The target is the PTS sorbose transporter subunit IIC from Bacillaceae, or possibly one domain of it: MKVQVLKPVFAETASQLVNTASRFPETILLRKEHWVVDAKSLLGVLALSLQPGQTLEITVENGELEGIKEAFLSLDLFKKA

The starting binder is a 123-residue nanobody (VHH): QVQLVESGGGLVQAGGSLRLSCAASGSIGSIEAMGWYRQAPGKERELVAAILSDGRTIYADSVKGRFTISRDNAKNTVYLQMNSLKPEDTAVYYCNFLILRPVGGGRRLYDYWGKGTPVTVSS

Structure prediction before any mutation:
């Protein structure tokens, strides 16, 4: 799933993203340009330095994306791109 | 494999200072971020400070102005200078490195954790 970032992802919003990802047993990957981080990694999410207008791809290594997609979109950090 | 070794913890009086160090050794790819977390008894692990590859720093609100994160890239080492210590800073402190491994054909970044170093701040 490709999304566009709506808000800077830092401290509190990065923690919200990580906590949401951690609700799921699946490995969830955030893909920005060349880099791939685990969505459950707070340091990884911070290192991506997500800013409004940037494009991000969300993928699941083993399992279905649809339930995870709804949880991530409900954060108001992303919109479908 | 990558090993992270923390040092510098211990017992200190309130108002005192400690300097934590964490060095990475082993077969290391590119280090993209370094950070310090802490976990107090009965609480969840929380981010204390992070330093990104471009030099930007991030601090928890509870430590801003008292703690300073720094690094020595030649030594693959991150530091945490802790000043004006308070009893509520008592915790086990863990270092965390985000490292790019060249294996797998992708640019996936992996977290590595130290074993932790206890810090006790007495009143």
């Amino acid at each position: 799933m490709k999304v566009q970032v709506l808000k800077p992802v830092f401290a509190e919003t990065a923690s919200q993203l990580v906590n949401t990802a951690s609700r799921f047993p699946e490995t969830i990957l955030l893909r920005k340009e060349h880099w791939v981080v685990d969505a459950k990694s707070l340091l990884g999410v911070l290192a991506l330095s997500l800013q409004p207008g940037q494009t991000l791809e969300i993928t699941v290594e083993n399992g279905e994306l649809e339930g995870i997609k709804e949880a991530f979109l409900s954060l108001d950090l992303f919109k479908k791109a | 494999q990558v090993q992270l070794v923390e040092s510098g913890g211990g017992l200190v009086q309130a108002g005192g200072s400690l300097r934590l160090s964490c060095a990475a050794s082993g077969s290391i790819g590119s280090i993209e971020a370094m950070g310090w977390y802490r976990q107090a008894p009965g609480k969840e692990r929380e981010l204390v400070a992070a330093i990104l590859s471009d030099g930007r720093t991030i601090y928890a609100d509870s430590v801003k102005g008292r703690f300073t994160i720094s690094r020595d890239n030649a030594k693959n080492t991150v530091y945490l200078q802790m000043n004006s210590l308070k009893p509520e800073d008592t915790a086990v402190y863990y270092c965390n490195f985000l490292i790019l491994r060249p294996v797998g054909g992708g640019r996936r970044l992996y977290d590595y954790w130290g074993k932790g170093t206890p810090v006790t701040v007495s009143s």

Residues are numbered sequentially along each chain, not by an antibody scheme. The site comprises the target's helical residues Leu42, Leu43, Gly44, Leu46 and Ala47, strand residues Arg31, Trp35, Val36 and Val37, and loop residues Phe10, Ala11, His34, Ser41 and Ser49. The nanobody's CDR1, CDR2 and framework meet the helix, while CDR3 spans helix and strand. All structures and effects are computed, and none is measured. Each design is compared with the parent sequence, the best found up to that point.

For Arg108Tyr in CDR3, the predicted outcome is a gain of affinity. Both side chains rest against the target's Val36, so the partner is unchanged. A flat ring may cover the valine better than a flexible chain, and it removes a positive charge near the target's Arg31. The mutation enters the parent sequence.

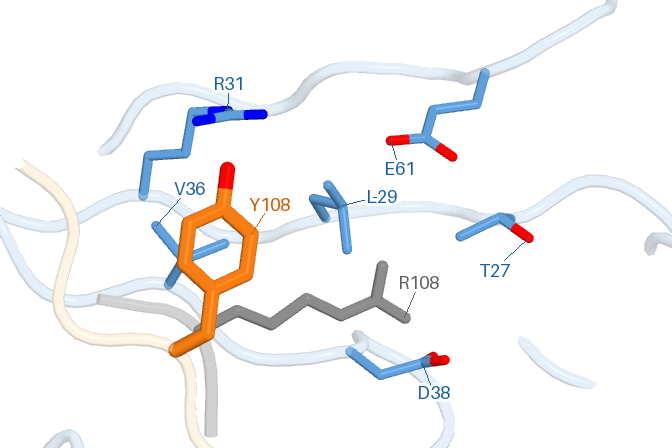
Arg108Tyr near the target's Leu29, Arg31 and Val36, with the old side chain gray, the new one orange and target residues blue. These views use one predicted model apiece and draw its polar contacts as dashes; only those that persist from model to model count as bonds in the text.

Leu109Phe, at the next position, hurts predicted binding. Leucine lies against the target's Trp35 and Val37 and shares a backbone hydrogen bond with Val36. Phenylalanine keeps these contacts and also reaches Ala47, but perhaps fits less comfortably between strand and helix. Leucine is retained.

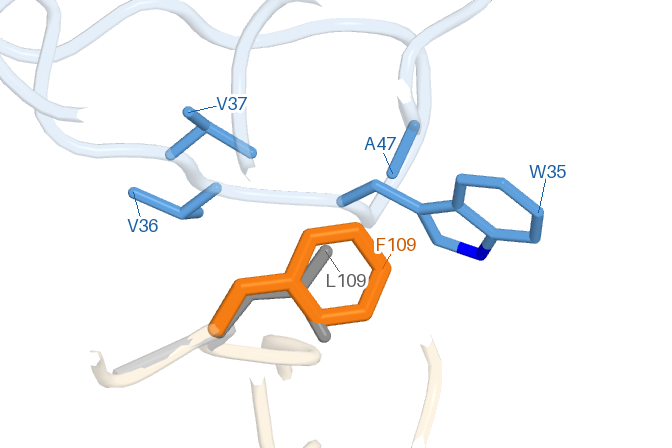
Leu109Phe with the target's Trp35, Val36, Val37 and Ala47.

The effect of Gly105Tyr in CDR3 is to leave modeled binding about as it is. Glycine and tyrosine both merely graze the target's His34, so the ring apparently finds little to bind. The parent sequence stands.

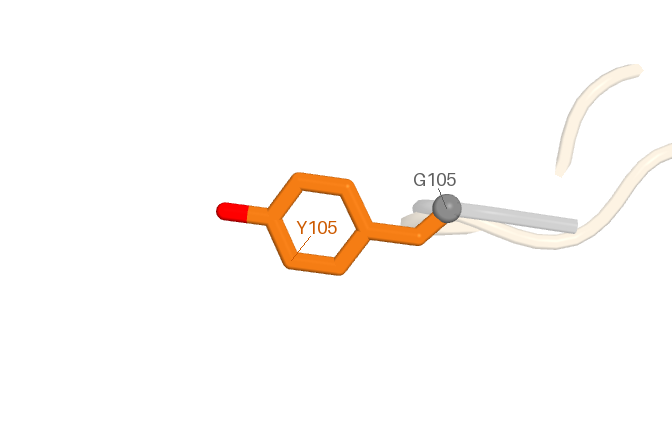
Gly105Tyr, with no target residue close enough to be drawn.

Modeling suggests that, upon Ala33Asn in CDR1, the binder gains affinity. Alanine only lies against the target's Leu43, whereas asparagine also forms a hydrogen bond to that residue's backbone. The gain plausibly comes from satisfying a main-chain polar group on an otherwise hydrophobic surface. Asn33 joins Tyr108 in the parent sequence.

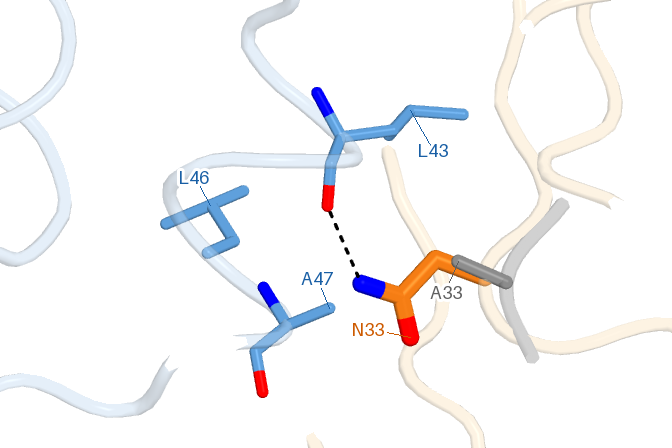
Ala33Asn with the target's Leu43, Leu46 and Ala47.

With Gly105Val, the prediction is a loss of affinity, and glycine stays. The faint contact with the target's His34 gives way to no consistent contact, which hardly explains the result. Since tyrosine is tolerated here, the cause may be valine's β-branching, which restricts the loop backbone, more than its size.

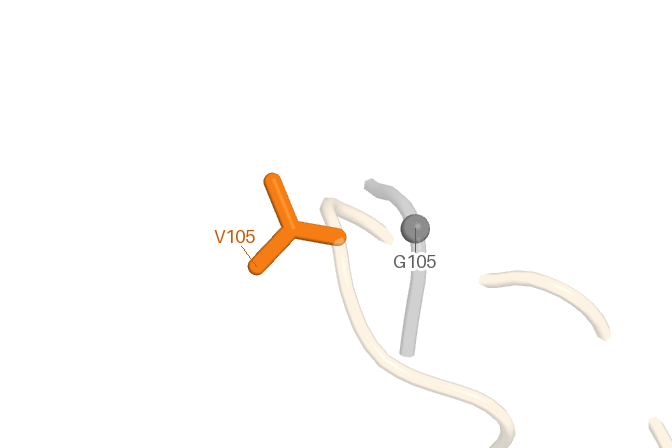
Gly105Val, with no target residue near enough to appear.

Tyr108His neither helps nor hurts computed binding appreciably. Histidine covers the target's Val36 as tyrosine does, suggesting that a smaller ring suffices and the hydroxyl is dispensable. Tyrosine is kept.

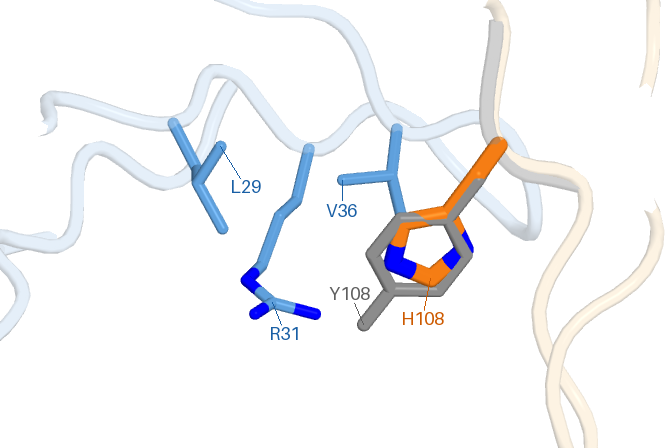
Tyr108His with the target's Leu29, Arg31 and Val36.

Tyr108Trp is expected to leave binding much as it is. The larger indole stays on the target's Val36 and extends to Leu29, yet the extra surface brings no clear benefit. The parent sequence is unchanged.

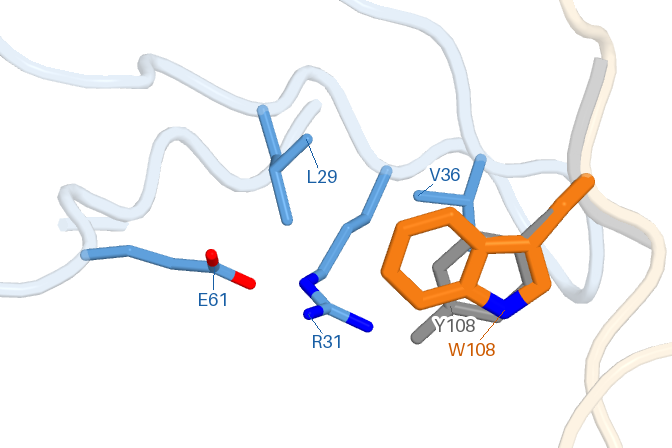
Tyr108Trp with the target's Leu29, Arg31, Val36 and Glu61.

Upon Met34Ile in CDR1, the modeled binder roughly retains its affinity. Either residue only brushes the target's Leu43, consistent with a position that usually faces the nanobody core. Elsewhere, the binder's Arg56 comes to lie against the target's Phe10, without evident advantage. Methionine remains.

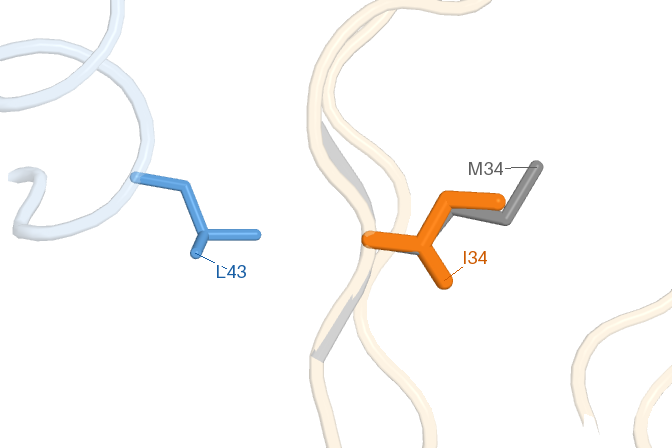
Met34Ile with the target's Leu43.

For Leu52Trp in CDR2, the predicted outcome is a large loss of affinity. Leucine sits against the target's Phe10 and Leu46, while tryptophan keeps Leu46 but trades Phe10 for Ala47. The binder's Tyr37, Leu47 and Ala50 now meet the target's Leu43, but Asn33 loses its hydrogen bond and Ile58 leaves Leu46. The bulky ring seems to shift the nanobody on the helix, and the mutation is discarded.

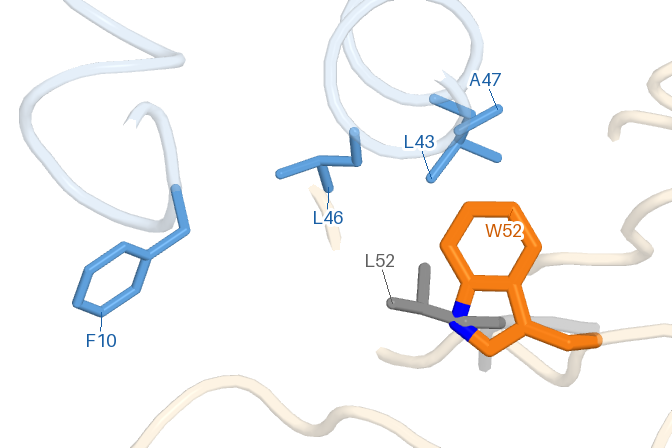
Leu52Trp with the target's Phe10, Leu43, Leu46 and Ala47.

Arg107Leu in CDR3 makes little difference to predicted binding. The backbone hydrogen bonds to the target's His34 and Val36 persist, as does packing on Trp35. Leucine adds contact with His34, and the binder's Leu100 reaches Trp35. The position probably works mainly through its backbone, and arginine is kept.

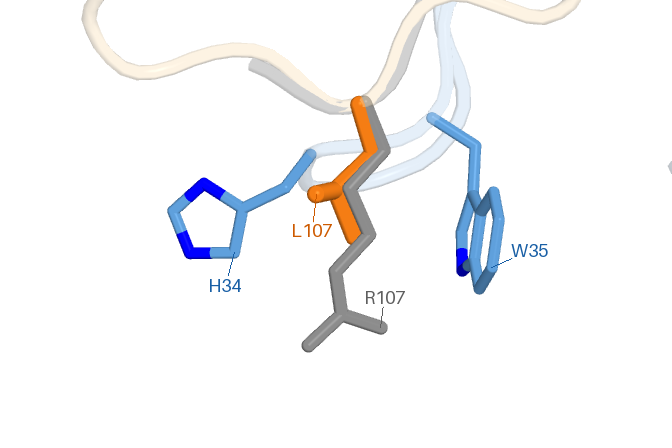
Arg107Leu with the target's His34 and Trp35.

What Asp111Tyr in CDR3 does to modeled binding is weaken it greatly. Aspartate forms a hydrogen bond with the target's Ser41, at the start of the helix, where a small carboxylate is a natural partner. With tyrosine, no reliable binding arrangement emerges, so its contacts cannot be described. The lost bond, the added bulk or both may be responsible. Aspartate stays.

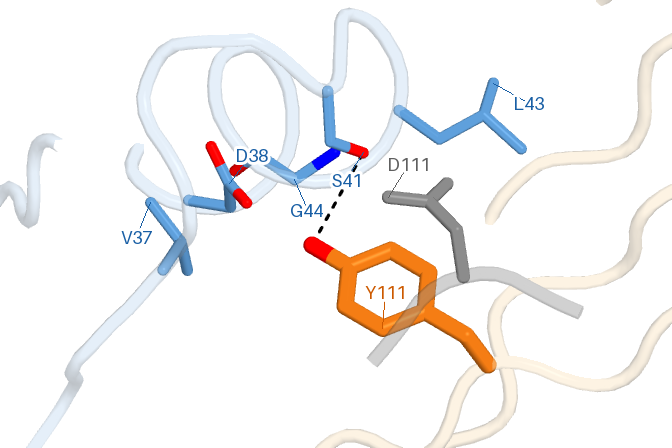
Asp111Tyr with the target's Val37, Asp38, Ser41, Leu43 and Gly44.

Modeling suggests that Asn96Asp, at the base of CDR3, gives the binder greater affinity. Both residues lie against the target's Leu43. The binder's Arg56 gains contact with the target's Phe10, but it also does so with Met34Ile, to no benefit, so the contacts do not explain the gain. An electrostatic effect is possible, as the shape barely changes. Asp96 is added to the parent sequence.

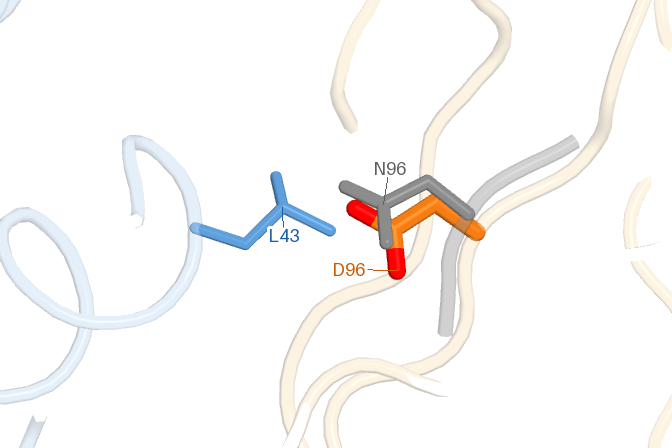
Asn96Asp with the target's Leu43.

With Arg107Tyr, the prediction is essentially no change in affinity. Tyrosine preserves the backbone bonds to the target's His34 and Val36 and the packing on His34 and Trp35, and the binder's Leu100 again meets Trp35. Charged, aliphatic and aromatic side chains thus serve about equally, as expected of a main-chain interaction. Arginine remains.

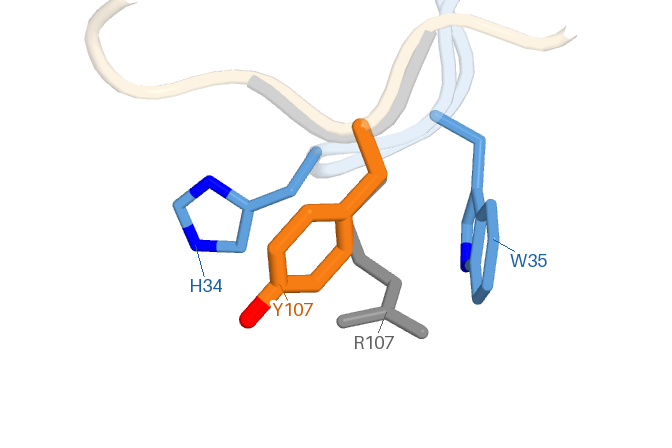
Arg107Tyr with the target's His34 and Trp35.

Tyr108Lys hurts computed binding. Lysine still touches the target's Val36, while the binder's Arg107 loses its packing on His34 and Leu100 gains contact with Trp35. Both long cationic residues, arginine and lysine, fare worse here than tyrosine, whereas the other rings match it. This suggests a preference for a flat surface over Val36, repulsion from the target's Arg31, or both. Tyrosine is retained.

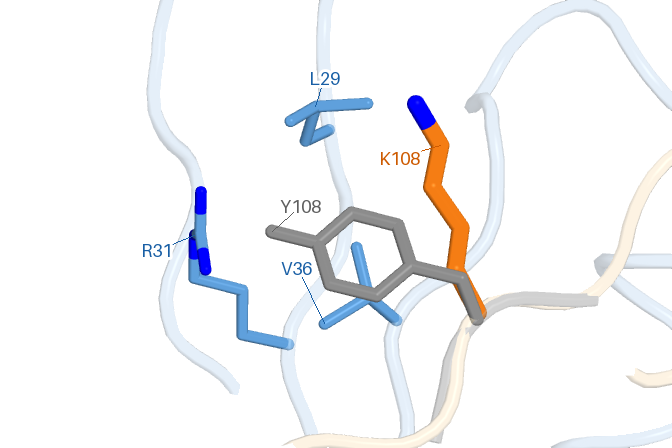
Tyr108Lys with the target's Leu29, Arg31 and Val36.

Leu98Phe in CDR3 is expected to weaken binding sharply. Leucine fits against the target's Leu43 and Gly44, where the absence of a side chain allows a close approach to the helix. Phenylalanine additionally touches Val37 and Ala47, which may reflect crowding more than a better fit. The mutation is not kept.

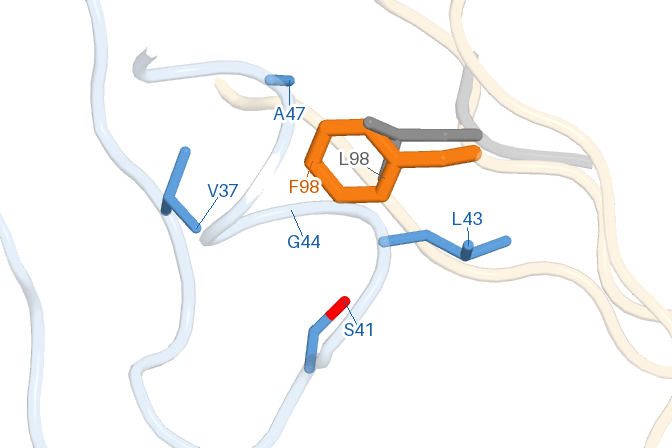
Leu98Phe with the target's Val37, Ser41, Leu43, Gly44 and Ala47.

Upon Gly35Leu in CDR1, the modeled binder loses much of its affinity. Glycine scarcely touches the target's Leu43, whereas leucine presses directly on it. The new side chain probably occupies space that Leu43 needs in order to settle into the nanobody. Glycine is retained.

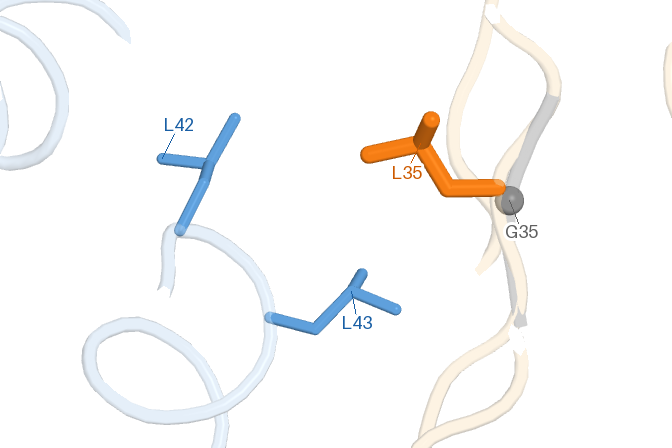
Gly35Leu with the target's Leu42 and Leu43.

For Met34Glu, the predicted outcome is little or no change in affinity. Like methionine and isoleucine, glutamate makes only glancing contact with the target's Leu43, so the position appears to contribute little to recognition. A charge in the core could still destabilize the fold, which this comparison does not address. Methionine stays.

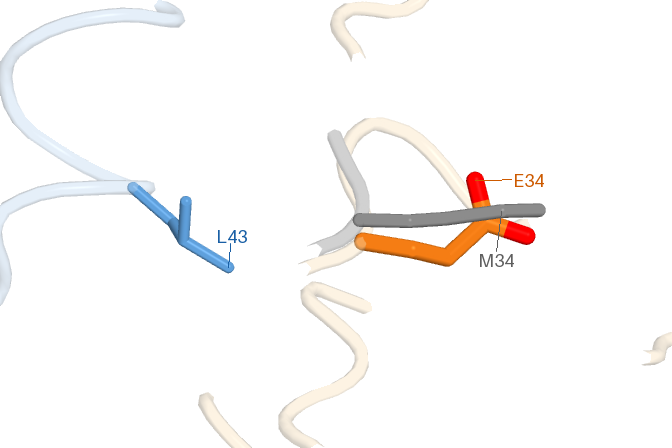
Met34Glu with the target's Leu43.

The best design overall is Ala33Asn/Asn96Asp/Arg108Tyr, which has a confidently modeled interface and is predicted to bind far better than the starting nanobody: QVQLVESGGGLVQAGGSLRLSCAASGSIGSIENMGWYRQAPGKERELVAAILSDGRTIYADSVKGRFTISRDNAKNTVYLQMNSLKPEDTAVYYCDFLILRPVGGGRYLYDYWGKGTPVTVSS

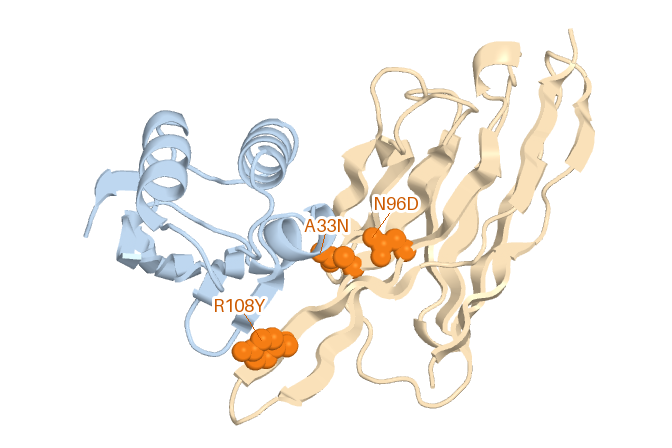
The whole final complex, with the target pale blue, the binder pale orange and the side chains that differ from the start as orange spheres.

On the target's helix, the predictions favor a close fit with well-placed polar groups. Around its Leu43, they favor asparagine at binder position 33 to bond with the backbone, glycine at 35 to leave room, aspartate at 96 and leucine at 98. The binder's Leu52 covers the target's Phe10 and Leu46, and Asp111 engages Ser41. The binder's Leu47, Arg56 and Ile58 complete this face, although none is varied here.

Along the target's strand, the predictions favor backbone pairing through binder positions 107 and 109, with leucine at 109 and an aromatic ring at 108 over Val36. The side chain at 107 is comparatively free, and neither 34 nor 105 offers a gain. The predictions disfavor long cationic residues at 108, valine at 105 and, above all, added bulk at 35, 52, 98 and 111, with a smaller penalty at 109. A larger side chain often touches more of this target without any improvement in predicted affinity.